Our starting design is an antibody Fv that sits across helices and strands of its target, a DUF5615 domain-containing protein from Sphingomonadaceae.

The target reads: MKFFADHCVPESACKLLEGRGHTVIRLRDVLPTDTPDPIVAKAAQDSDAILLTHDGDFKAVAPRIPIGQRNRFRKLSKVHLAVEHVKSESRLGEAITLVEFEWVSAQKRRDRRVHVVVQPSVIKTHR

The starting design reads: VH: DVQLQESGPSLVKPSQTLSLTCSVTGDSIENIGLSWIRKFPGNRLEYMGFVYAYGGPEYNPSLKSRISITRDTSKNQYYLDLNSVTTEDTATYYCANGPIGYWGQGTLVTVSA VL: DIVLTQSPATLSVTPGNSVSLSCRASQSVGIVLHWYQQKSHESPRLLIKYAKRLESGIPSRFSGSGSGTDFTLSINSVETEDFGMYFCQQLDERPYTFGGGTKLEIK

Predicted structure:
């Protein structure tokens, strides 16, 4: 899977995902750190990546999708780490198998969106 | 700490199925993703497929009709099956931890009559 | 499929000199381009990920640059252990692809 990690995600969480074999694009490598949330969300969506963030307020920017690319850019996929930053690696480690399953399941749906919220003691999935 | 070792026959006849094993130590295969990559004579590399830690595969479309990647979690092993081989499938085959990561030593498979 | 074209195919260098290896993509891959080294009788080793991030344990004489379609691997003051094959790989779009390689050899 391909993840887009915003600047608040610790490097340890990025390395955990890479250790499981995923690609992790860091926001700080492609955008200025003060980039507004809508632009960050669009960058993740245009990259066909799952946005990994501590910020639950990222909103999907639905770009105008050409007919030939319609199924590629439906909705923003997001993993929201609703935990303290120091807990990011450990809680993501507990959630990642569910995220992987949700991703594969989502490829069978029309919207193809993954939305997982990781809280201190519970993991929520949204359609 | 994850170590990968490919094994299997070094010679396979055309039209048969090429079957290889990737033995994993240092972690459970339920915790890692695994890729198969091959290197042809002449140094061309081809990405064959990836399997998620939960077991779901994603194959290169050029191989999708011929390739199967399976596993046995009790033996901590992944298996590559490539059906209906020709001499063009002669290559060194590698397993690797994820789409980018550490690679095994590789095993040369020759397809010859 | 995204074609990665590496040049030159072979590069002869005297140890101590610096070199640059090129990888050009047929369409933009953003920064999702990685560099590997493969010495004789060894497995490929990851050197650079995401165009310019040096992998842990790789000497600082290696560096990467570029984005989009044009990428460069640079080796400052080549050492004798650096001779071998160098490959670029893109993981931006399926199917994932490799370049044809550059052979770095002693002059």
């Amino acid at each position: 899977m391909k993840f887009f990690a915003d600047h608040c995600v610790p490097e340890s969480a990025c390395k955990l995902l890479e250790g499981r074999g995923h690609t992790v694009i860091r926001l700080r490598d492609v955008l200025p750190t003060d980039t507004p949330d809508p632009i960050v969300a669009k960058a993740a969506q245009d990259s066909d990546a799952i946005l990994l963030t501590h910020d639950g307020d990222f909103k999907a920017v639905a770009p105008r999708i050409p007919i030939g690319q319609r199924n590629r850019f439906r909705k923003l996929s997001k993993v929201h780490l609703a935990v303290e930053h120091v807990k990011s690696e450990s809680r993501l480690g507990e959630a990642i198998t569910l995220v992987e399953f949700e991703w594969v399941s989502a490829q069978k749906r029309r919207d193809r969106r993954v939305h997982v919220v990781v809280q201190p003691s519970v993991i929520k999935t949204h359609r | 700490d994850v170590q990968l070792q490919e094994s299997g026959p070094s010679l396979v006849k055309p039209s048969q199925t090429l079957s290889l094993t990737c033995s994993v130590t240092g972690d459970s295969i339920e915790n890692i993703g695994l890729s198969w990559i091959r290197k042809f004579p002449g140094n061309r590399l081809e990405y064959m497929g990836f399997v998620y830690a939960y077991g779901g595969p994603e194959y290169n479309p050029s191989l999708k009709s011929r390739i199967s990647i399976t596993r046995d979690t009790s033996k901590n092993q992944y298996y590559l099956d490539l059906n209906s081989v020709t001499t063009e499938d002669t290559a060194t085959y590698y397993c690797a931890n994820g789409p980018i990561g550490y690679w095994g030593q590789g095993t040369l498979v020759t397809v010859s009559a | 499929d995204i074609v990665l074209t590496q040049s030159p195919a072979t590069l002869s260098v005297t140890p101590g000199n610096s070199v640059s290896l090129s990888c050009r993509a047929s369409q933009s891959v953003g920064i999702v381009l990685h560099w590997y080294q493969q010495k004789s009788h060894e497995s490929p080793r990851l050197l650079i990920k995401y165009a310019k991030r040096l992998e842990s344990g790789i000497p600082s004489r290696f560096s990467g640059s570029g984005s989009g379609t044009d990428f460069t691997l640079s080796i400052n003051s080549v050492e004798t252990e650096d001779f071998g094959m160098y490959f670029c790989q893109q993981l931006d779009e399926r199917p994932y692809t490799f370049g044809g390689g550059t052979k770095l050899e002693i002059k």

Nothing here is measured in a lab: structures and outcomes alike are computed. H: and L: mark the antibody's heavy and light chains, each numbered sequentially, and unprefixed residues belong to the target.

The heavy chain lies against Arg20 to His22 and the helix carrying Glu100 and Val104. The light chain covers the strand from Thr23 to Arg26, with salt bridges to Lys2, Glu18 and Asp29. Each trial modifies the working design, our best so far.

We begin with H:N31D/H:I32Y/L:L91T. In CDR-H1, H:Asn31 and H:Ile32 graze Arg20, while L:Leu91 in CDR-L3 brushes Thr23. Predicted binding moves sharply downward. The aspartate gains a salt bridge and backbone hydrogen bond to Arg20, the tyrosine rests on Gly19, and the threonine still brushes Thr23. These contacts do not explain the loss.

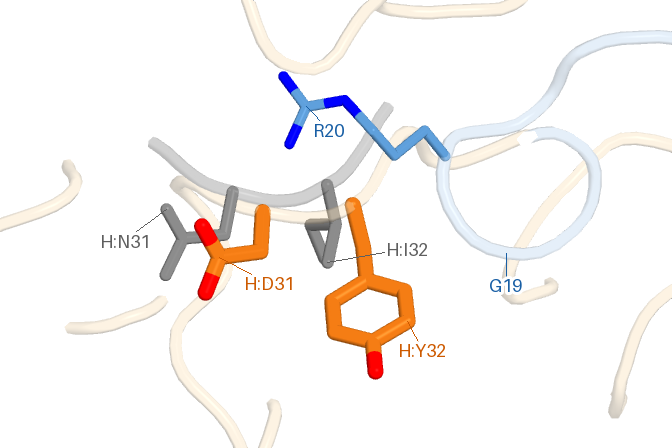
H:N31D/H:I32Y beside Gly19 and Arg20, with old side chains gray, new ones orange and target residues blue. These views use one predicted model apiece and draw its polar contacts as dashes; the text goes by what most predictions agree on, which may be fewer bonds.

Next comes H:G33F/H:F50Y. H:Gly33 in CDR-H1 hydrogen-bonds to Arg20, backbone to backbone, and H:Phe50 in CDR-H2 skims Arg20 and Gly21. Bearing these swaps, the binder is predicted to bind far less strongly. No reliable pose emerges. Where backbones approach so closely, a phenyl ring may not fit.

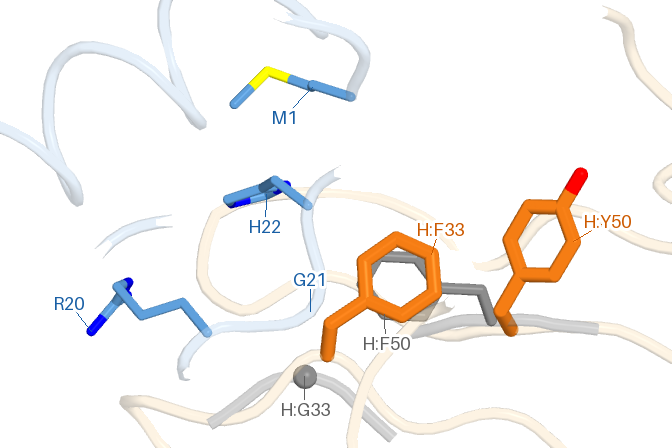
H:G33F/H:F50Y overlaid on the earlier pose, near Arg20, Gly21 and His22.

Now consider L:I31R/L:R53Y/L:D92W. L:Ile31 in CDR-L1 contacts Ile25 and Val30, L:Arg53 in CDR-L2 pairs with Asp29, and L:Asp92 in CDR-L3 pairs with Lys2. Predicted binding is greatly diminished. The binder cannot be placed with confidence, plausibly because the swaps remove charge partners and put a charge on a hydrophobic patch.

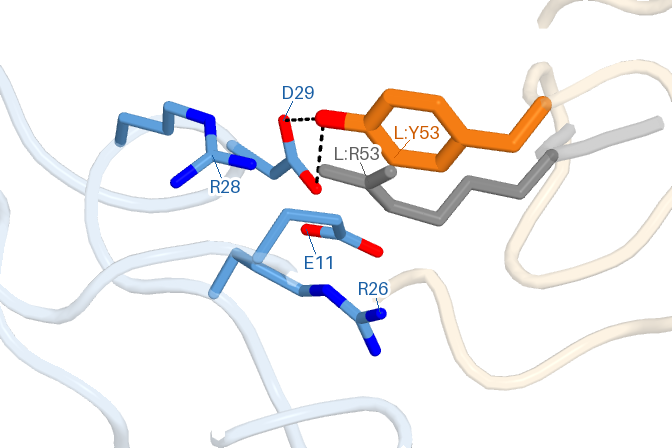
L:R53Y with Arg26, Arg28 and Asp29.

L:K49N/L:R53Y/L:D92E changes the framework residue L:Lys49, which pairs with Glu18, along with the partners of Asp29 and Lys2. The predicted direction is steeply downward, and the pose is uncertain. Glutamate keeps its negative charge, but asparagine and tyrosine cannot form salt bridges, which may leave the target's acids unsatisfied.

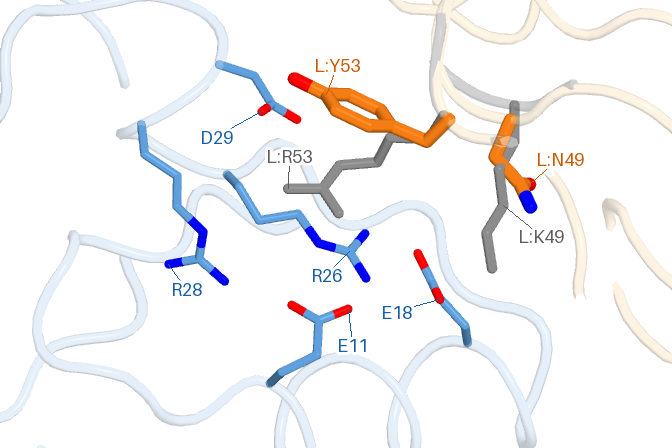
L:R53Y/L:K49N overlaid on the earlier pose, near Glu18, Arg26 and Asp29.

H:N31H/H:G33R/H:F50Y returns to the residues around Arg20, including the glycine bonded to its backbone. This variant is expected to bind much more weakly, and has no dependable pose. Arginine would bring bulk and positive charge beside Arg20, although the other swaps may contribute.

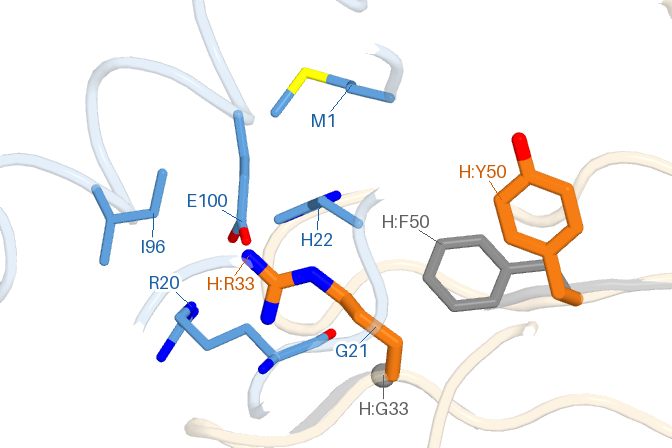
H:G33R/H:F50Y overlaid on the earlier pose, near Arg20, His22 and Glu100.

Here we examine H:A53K/H:Y54K in CDR-H2. H:Ala53 grazes Arg20 and Glu100, and H:Tyr54 lies against Glu100 and Val104. Modelled binding is severely reduced, with no clear placement. Lysines might seem to suit Glu100, but Arg20 is also close, and a flexible chain probably covers the helix less well than a ring.

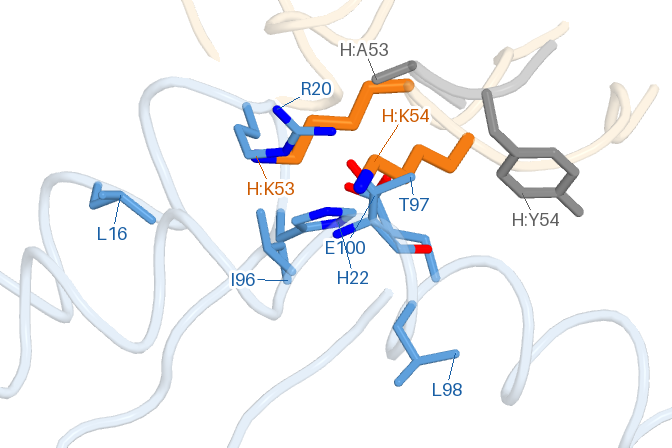
H:Y54K/H:A53K overlaid on the earlier pose, near Arg20, Thr97 and Glu100.

H:Y54R/L:K49H/L:R53N replaces that same ring and the partners of Glu18 and Asp29. Predicted binding heads far downward. The pose is unresolved, and lost helix packing, lost charge pairing or both could be responsible.

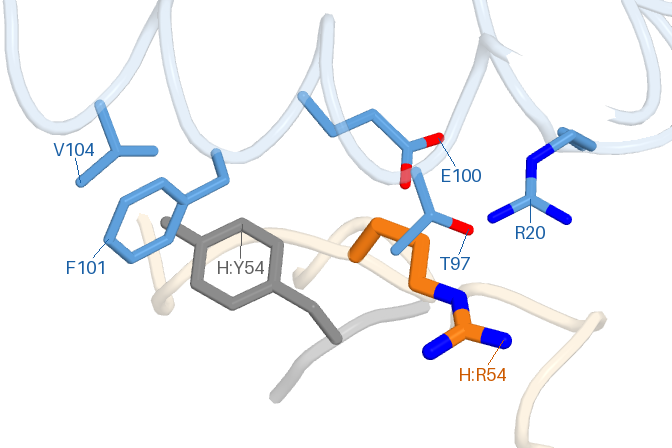
H:Y54R overlaid on the earlier pose, near Glu100, Phe101 and Val104.

In H:N31S/H:Y54G/L:V32I, the old residues graze Arg20, cover Glu100 and Val104, and touch Ile25, respectively. With these swaps, the binder is predicted to bind less strongly. The serine still grazes Arg20, and the isoleucine in CDR-L1 adds Thr23, but the glycine only skims Arg20 and Glu100. Uncovering Val104 is the likely cost.

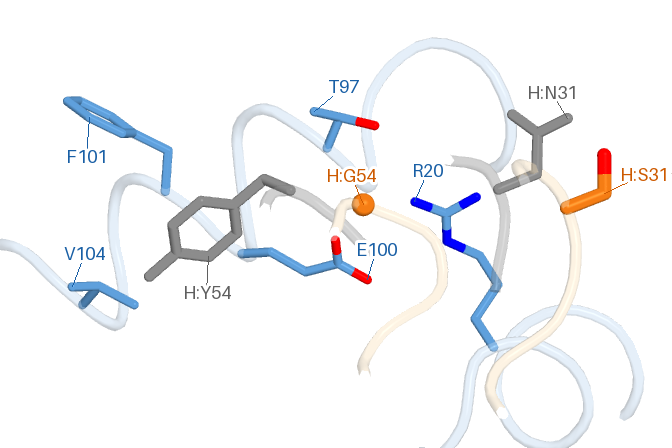
H:Y54G/H:N31S with Arg20, Glu100 and Val104.

Take H:G33R/L:Y50D. Besides the glycine at Arg20, this changes L:Tyr50 in CDR-L2, which lies over Glu18, Thr23 and Val24 and hydrogen-bonds to Glu18 and the Val24 backbone. Computed binding is heavily diminished, and no trustworthy pose appears. Aspartate could repel Glu18, while arginine again risks crowding Arg20.

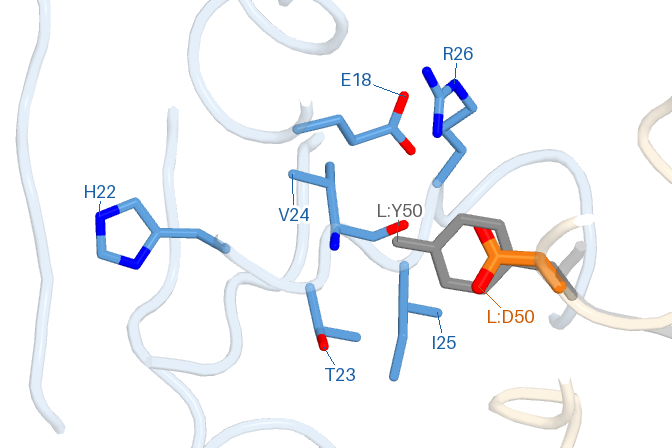
L:Y50D with Glu18, Thr23 and Val24.

H:A53K/L:R53H alters the alanine near Arg20 and Glu100 and the arginine paired with Asp29. The forecast for binding is strongly downward, with the placement in doubt. Mostly neutral histidine is probably a poor partner for Asp29, and lysine may be too long for the alanine's spot.

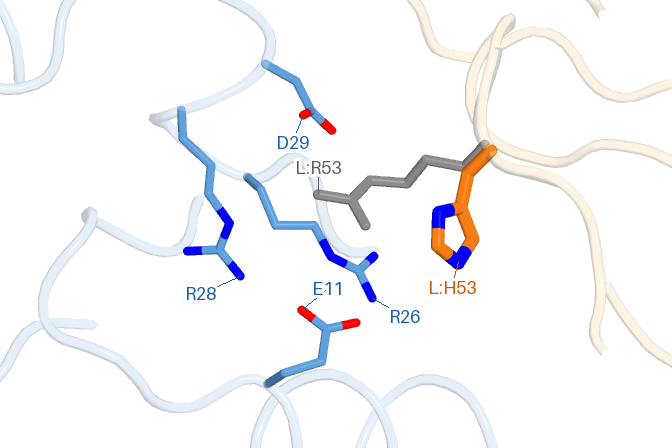
L:R53H overlaid on the earlier pose, near Arg26, Arg28 and Asp29.

L:Y50F/L:R53K removes the hydroxyl from the tyrosine bonded to Glu18 and Val24, and shortens the arginine that leans on Arg26 and pairs with Asp29. So modified, the binder is expected to bind more weakly. Phenylalanine stays on Thr23 and Val24 without the hydrogen bonds, and lysine keeps Asp29 but stops packing against Arg26. L:Lys49 also loses its bridge to Glu18, suggesting that the hydroxyl helps organize this polar network.

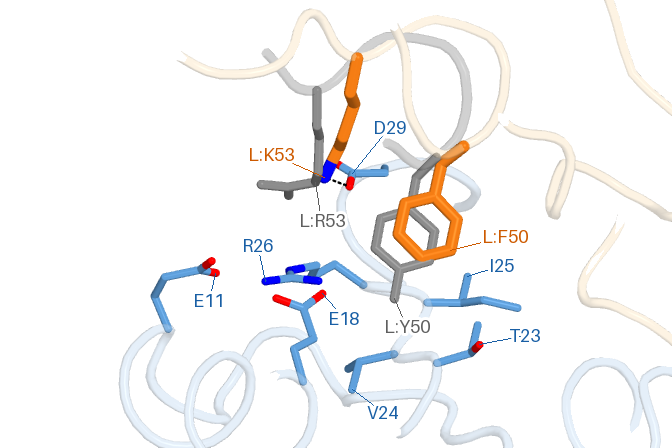
L:Y50F/L:R53K with Glu18, Val24, Arg26 and Asp29.

We turn to H:N31M/H:Y54R, replacing the asparagine at the edge of Arg20 and the ring on Glu100 and Val104. Predicted binding suffers badly, and no convincing pose is found. Arginine, like lysine, seems a poor substitute for the ring, though neither is tested alone.

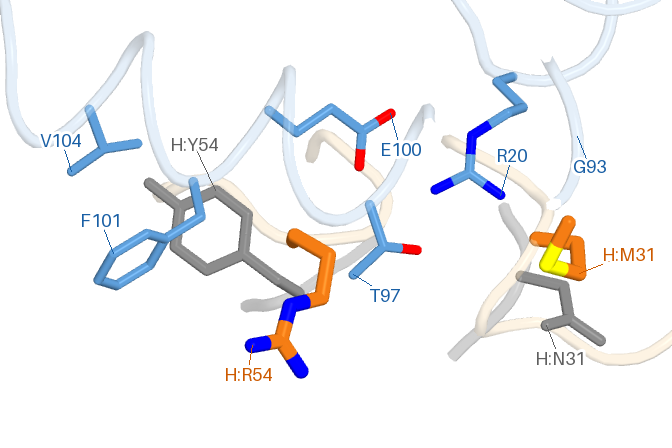
H:Y54R/H:N31M overlaid on the earlier pose, near Arg20, Glu100 and Val104.

H:G33A/H:I100L changes the glycine bonded to Arg20 and a CDR-H3 isoleucine that just reaches Glu18. Predicted binding moves upward, and this becomes the working design. H:Ala33 rests against Arg20 and now bonds backbone to backbone with Gly19. H:Leu100 settles on Glu18 and Gly19, and L:Val32 picks up Thr23. A methyl apparently fits where large side chains may not, and leucine's different branching may improve the fit, so the credit is shared.

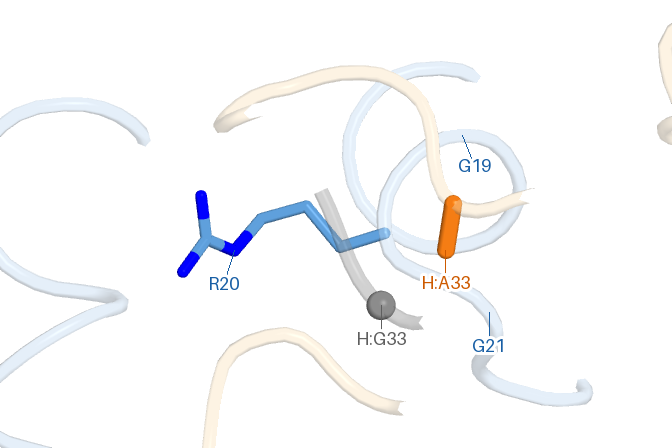
H:G33A with Gly19, Arg20 and Gly21.

On that background we try H:E30L/H:L34V/H:P99N. In CDR-H1, H:Glu30 makes a backbone hydrogen bond to Arg20, and H:Leu34 has no consistent target contact. H:Pro99 in CDR-H3 now lies against Glu18. Carrying these swaps, the binder is predicted to bind more strongly, so all three stay in the working design. H:Leu30 keeps the backbone bond, and H:Val34 remains out of contact. H:Asn99 keeps Glu18 and hydrogen-bonds to the His22 backbone, which proline's side chain cannot do. Elsewhere, H:Tyr52 gains Glu100 and Val104, and the H:Ala53 backbone bonds to Glu100. The new bonds plausibly help, but no swap is isolated.

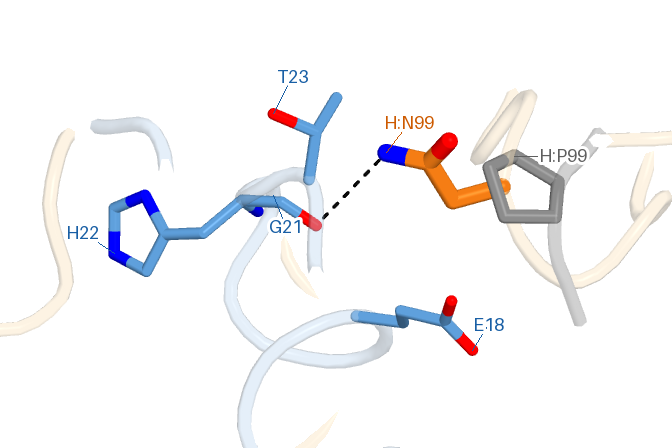
H:P99N with Glu18, Gly21 and His22.

Here is H:G56L/L:I31V. H:Gly56 in CDR-H2 makes no lasting target contact, and L:Ile31 covers Ile25 and Val30. Modelled binding is diminished. The valine keeps both neighbours, the leucine reaches Val104, and L:Tyr50 and L:Arg53 gain contacts with Thr23 and Glu11, respectively. However, H:Ala53 and H:Tyr54 lose their backbone bonds to Glu100, and H:Tyr54 leaves Thr97. Replacing the flexible glycine may distort the loop.

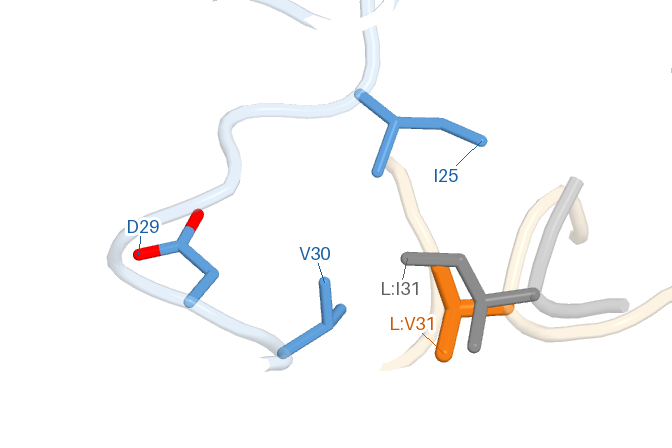
L:I31V with Ile25, Asp29 and Val30.

H:Y54F/L:I31V pairs the same trim over Ile25 and Val30 with a change to the tyrosine, which in the working design spans Thr97, Glu100, Phe101 and Val104. Predicted binding shows essentially no shift, and the working design stays. Both new residues keep their contacts. CDR-H1 gains backbone bonds to Arg20 and H:Phe50 meets His22, while H:Asn97 and H:Asn99 lose their bonds to the target backbone. The ring seems to matter more than its hydroxyl here, and the tolerated valine makes H:G56L the likelier cause of the previous drop.

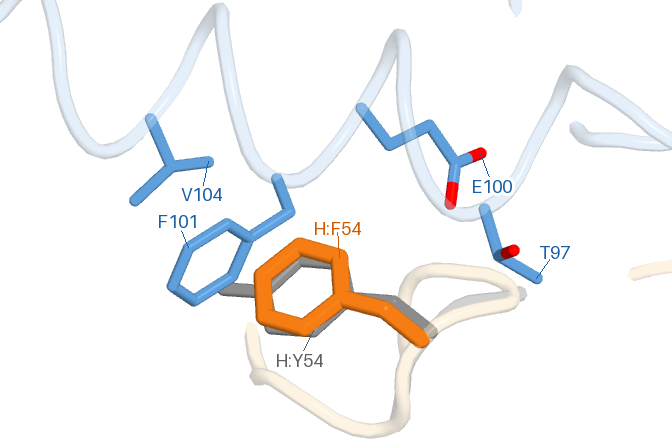
H:Y54F with Thr97, Glu100, Phe101 and Val104.

The best design overall therefore carries H:E30L/H:G33A/H:L34V/H:P99N/H:I100L and the original light chain. It is predicted to bind better than the start, with a confidently modelled interface.

Its sequence is: VH: DVQLQESGPSLVKPSQTLSLTCSVTGDSILNIAVSWIRKFPGNRLEYMGFVYAYGGPEYNPSLKSRISITRDTSKNQYYLDLNSVTTEDTATYYCANGNLGYWGQGTLVTVSA VL: DIVLTQSPATLSVTPGNSVSLSCRASQSVGIVLHWYQQKSHESPRLLIKYAKRLESGIPSRFSGSGSGTDFTLSINSVETEDFGMYFCQQLDERPYTFGGGTKLEIK

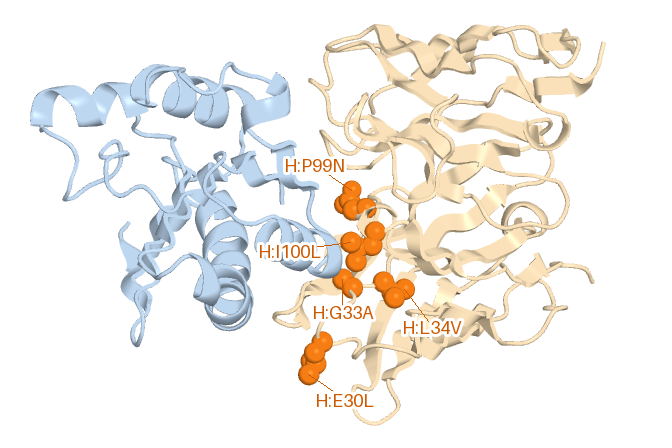
The final complex, with the target pale blue, the binder pale orange and side chains that differ from the start as orange spheres.

So what does this target want? Along Glu18 to His22, the predictions favor a close fit with hydrogen bonds to the target's backbone: small H:Ala33, polar H:Asn97 and H:Asn99, and aliphatic H:Leu100. On the helix around Glu100 and Val104, they favor aromatic cover from H:Tyr52 and either tyrosine or phenylalanine at H:54, with H:Ala53 and H:Gly56 left small.

On the light chain, they favor branched hydrophobic residues at L:31 and L:32 over Ile25, and L:Tyr50, hydroxyl included, at Glu18 and Val24. They also favor keeping L:Lys49, L:Arg53 and L:Asp92 opposite Glu18, Asp29 and Lys2.

They argue against bulk at H:33, positive charge at H:53 or H:54, and removing those light-chain charges. Since every trial combines swaps, these preferences are inferences, and an added salt bridge or contact does not guarantee better predicted binding.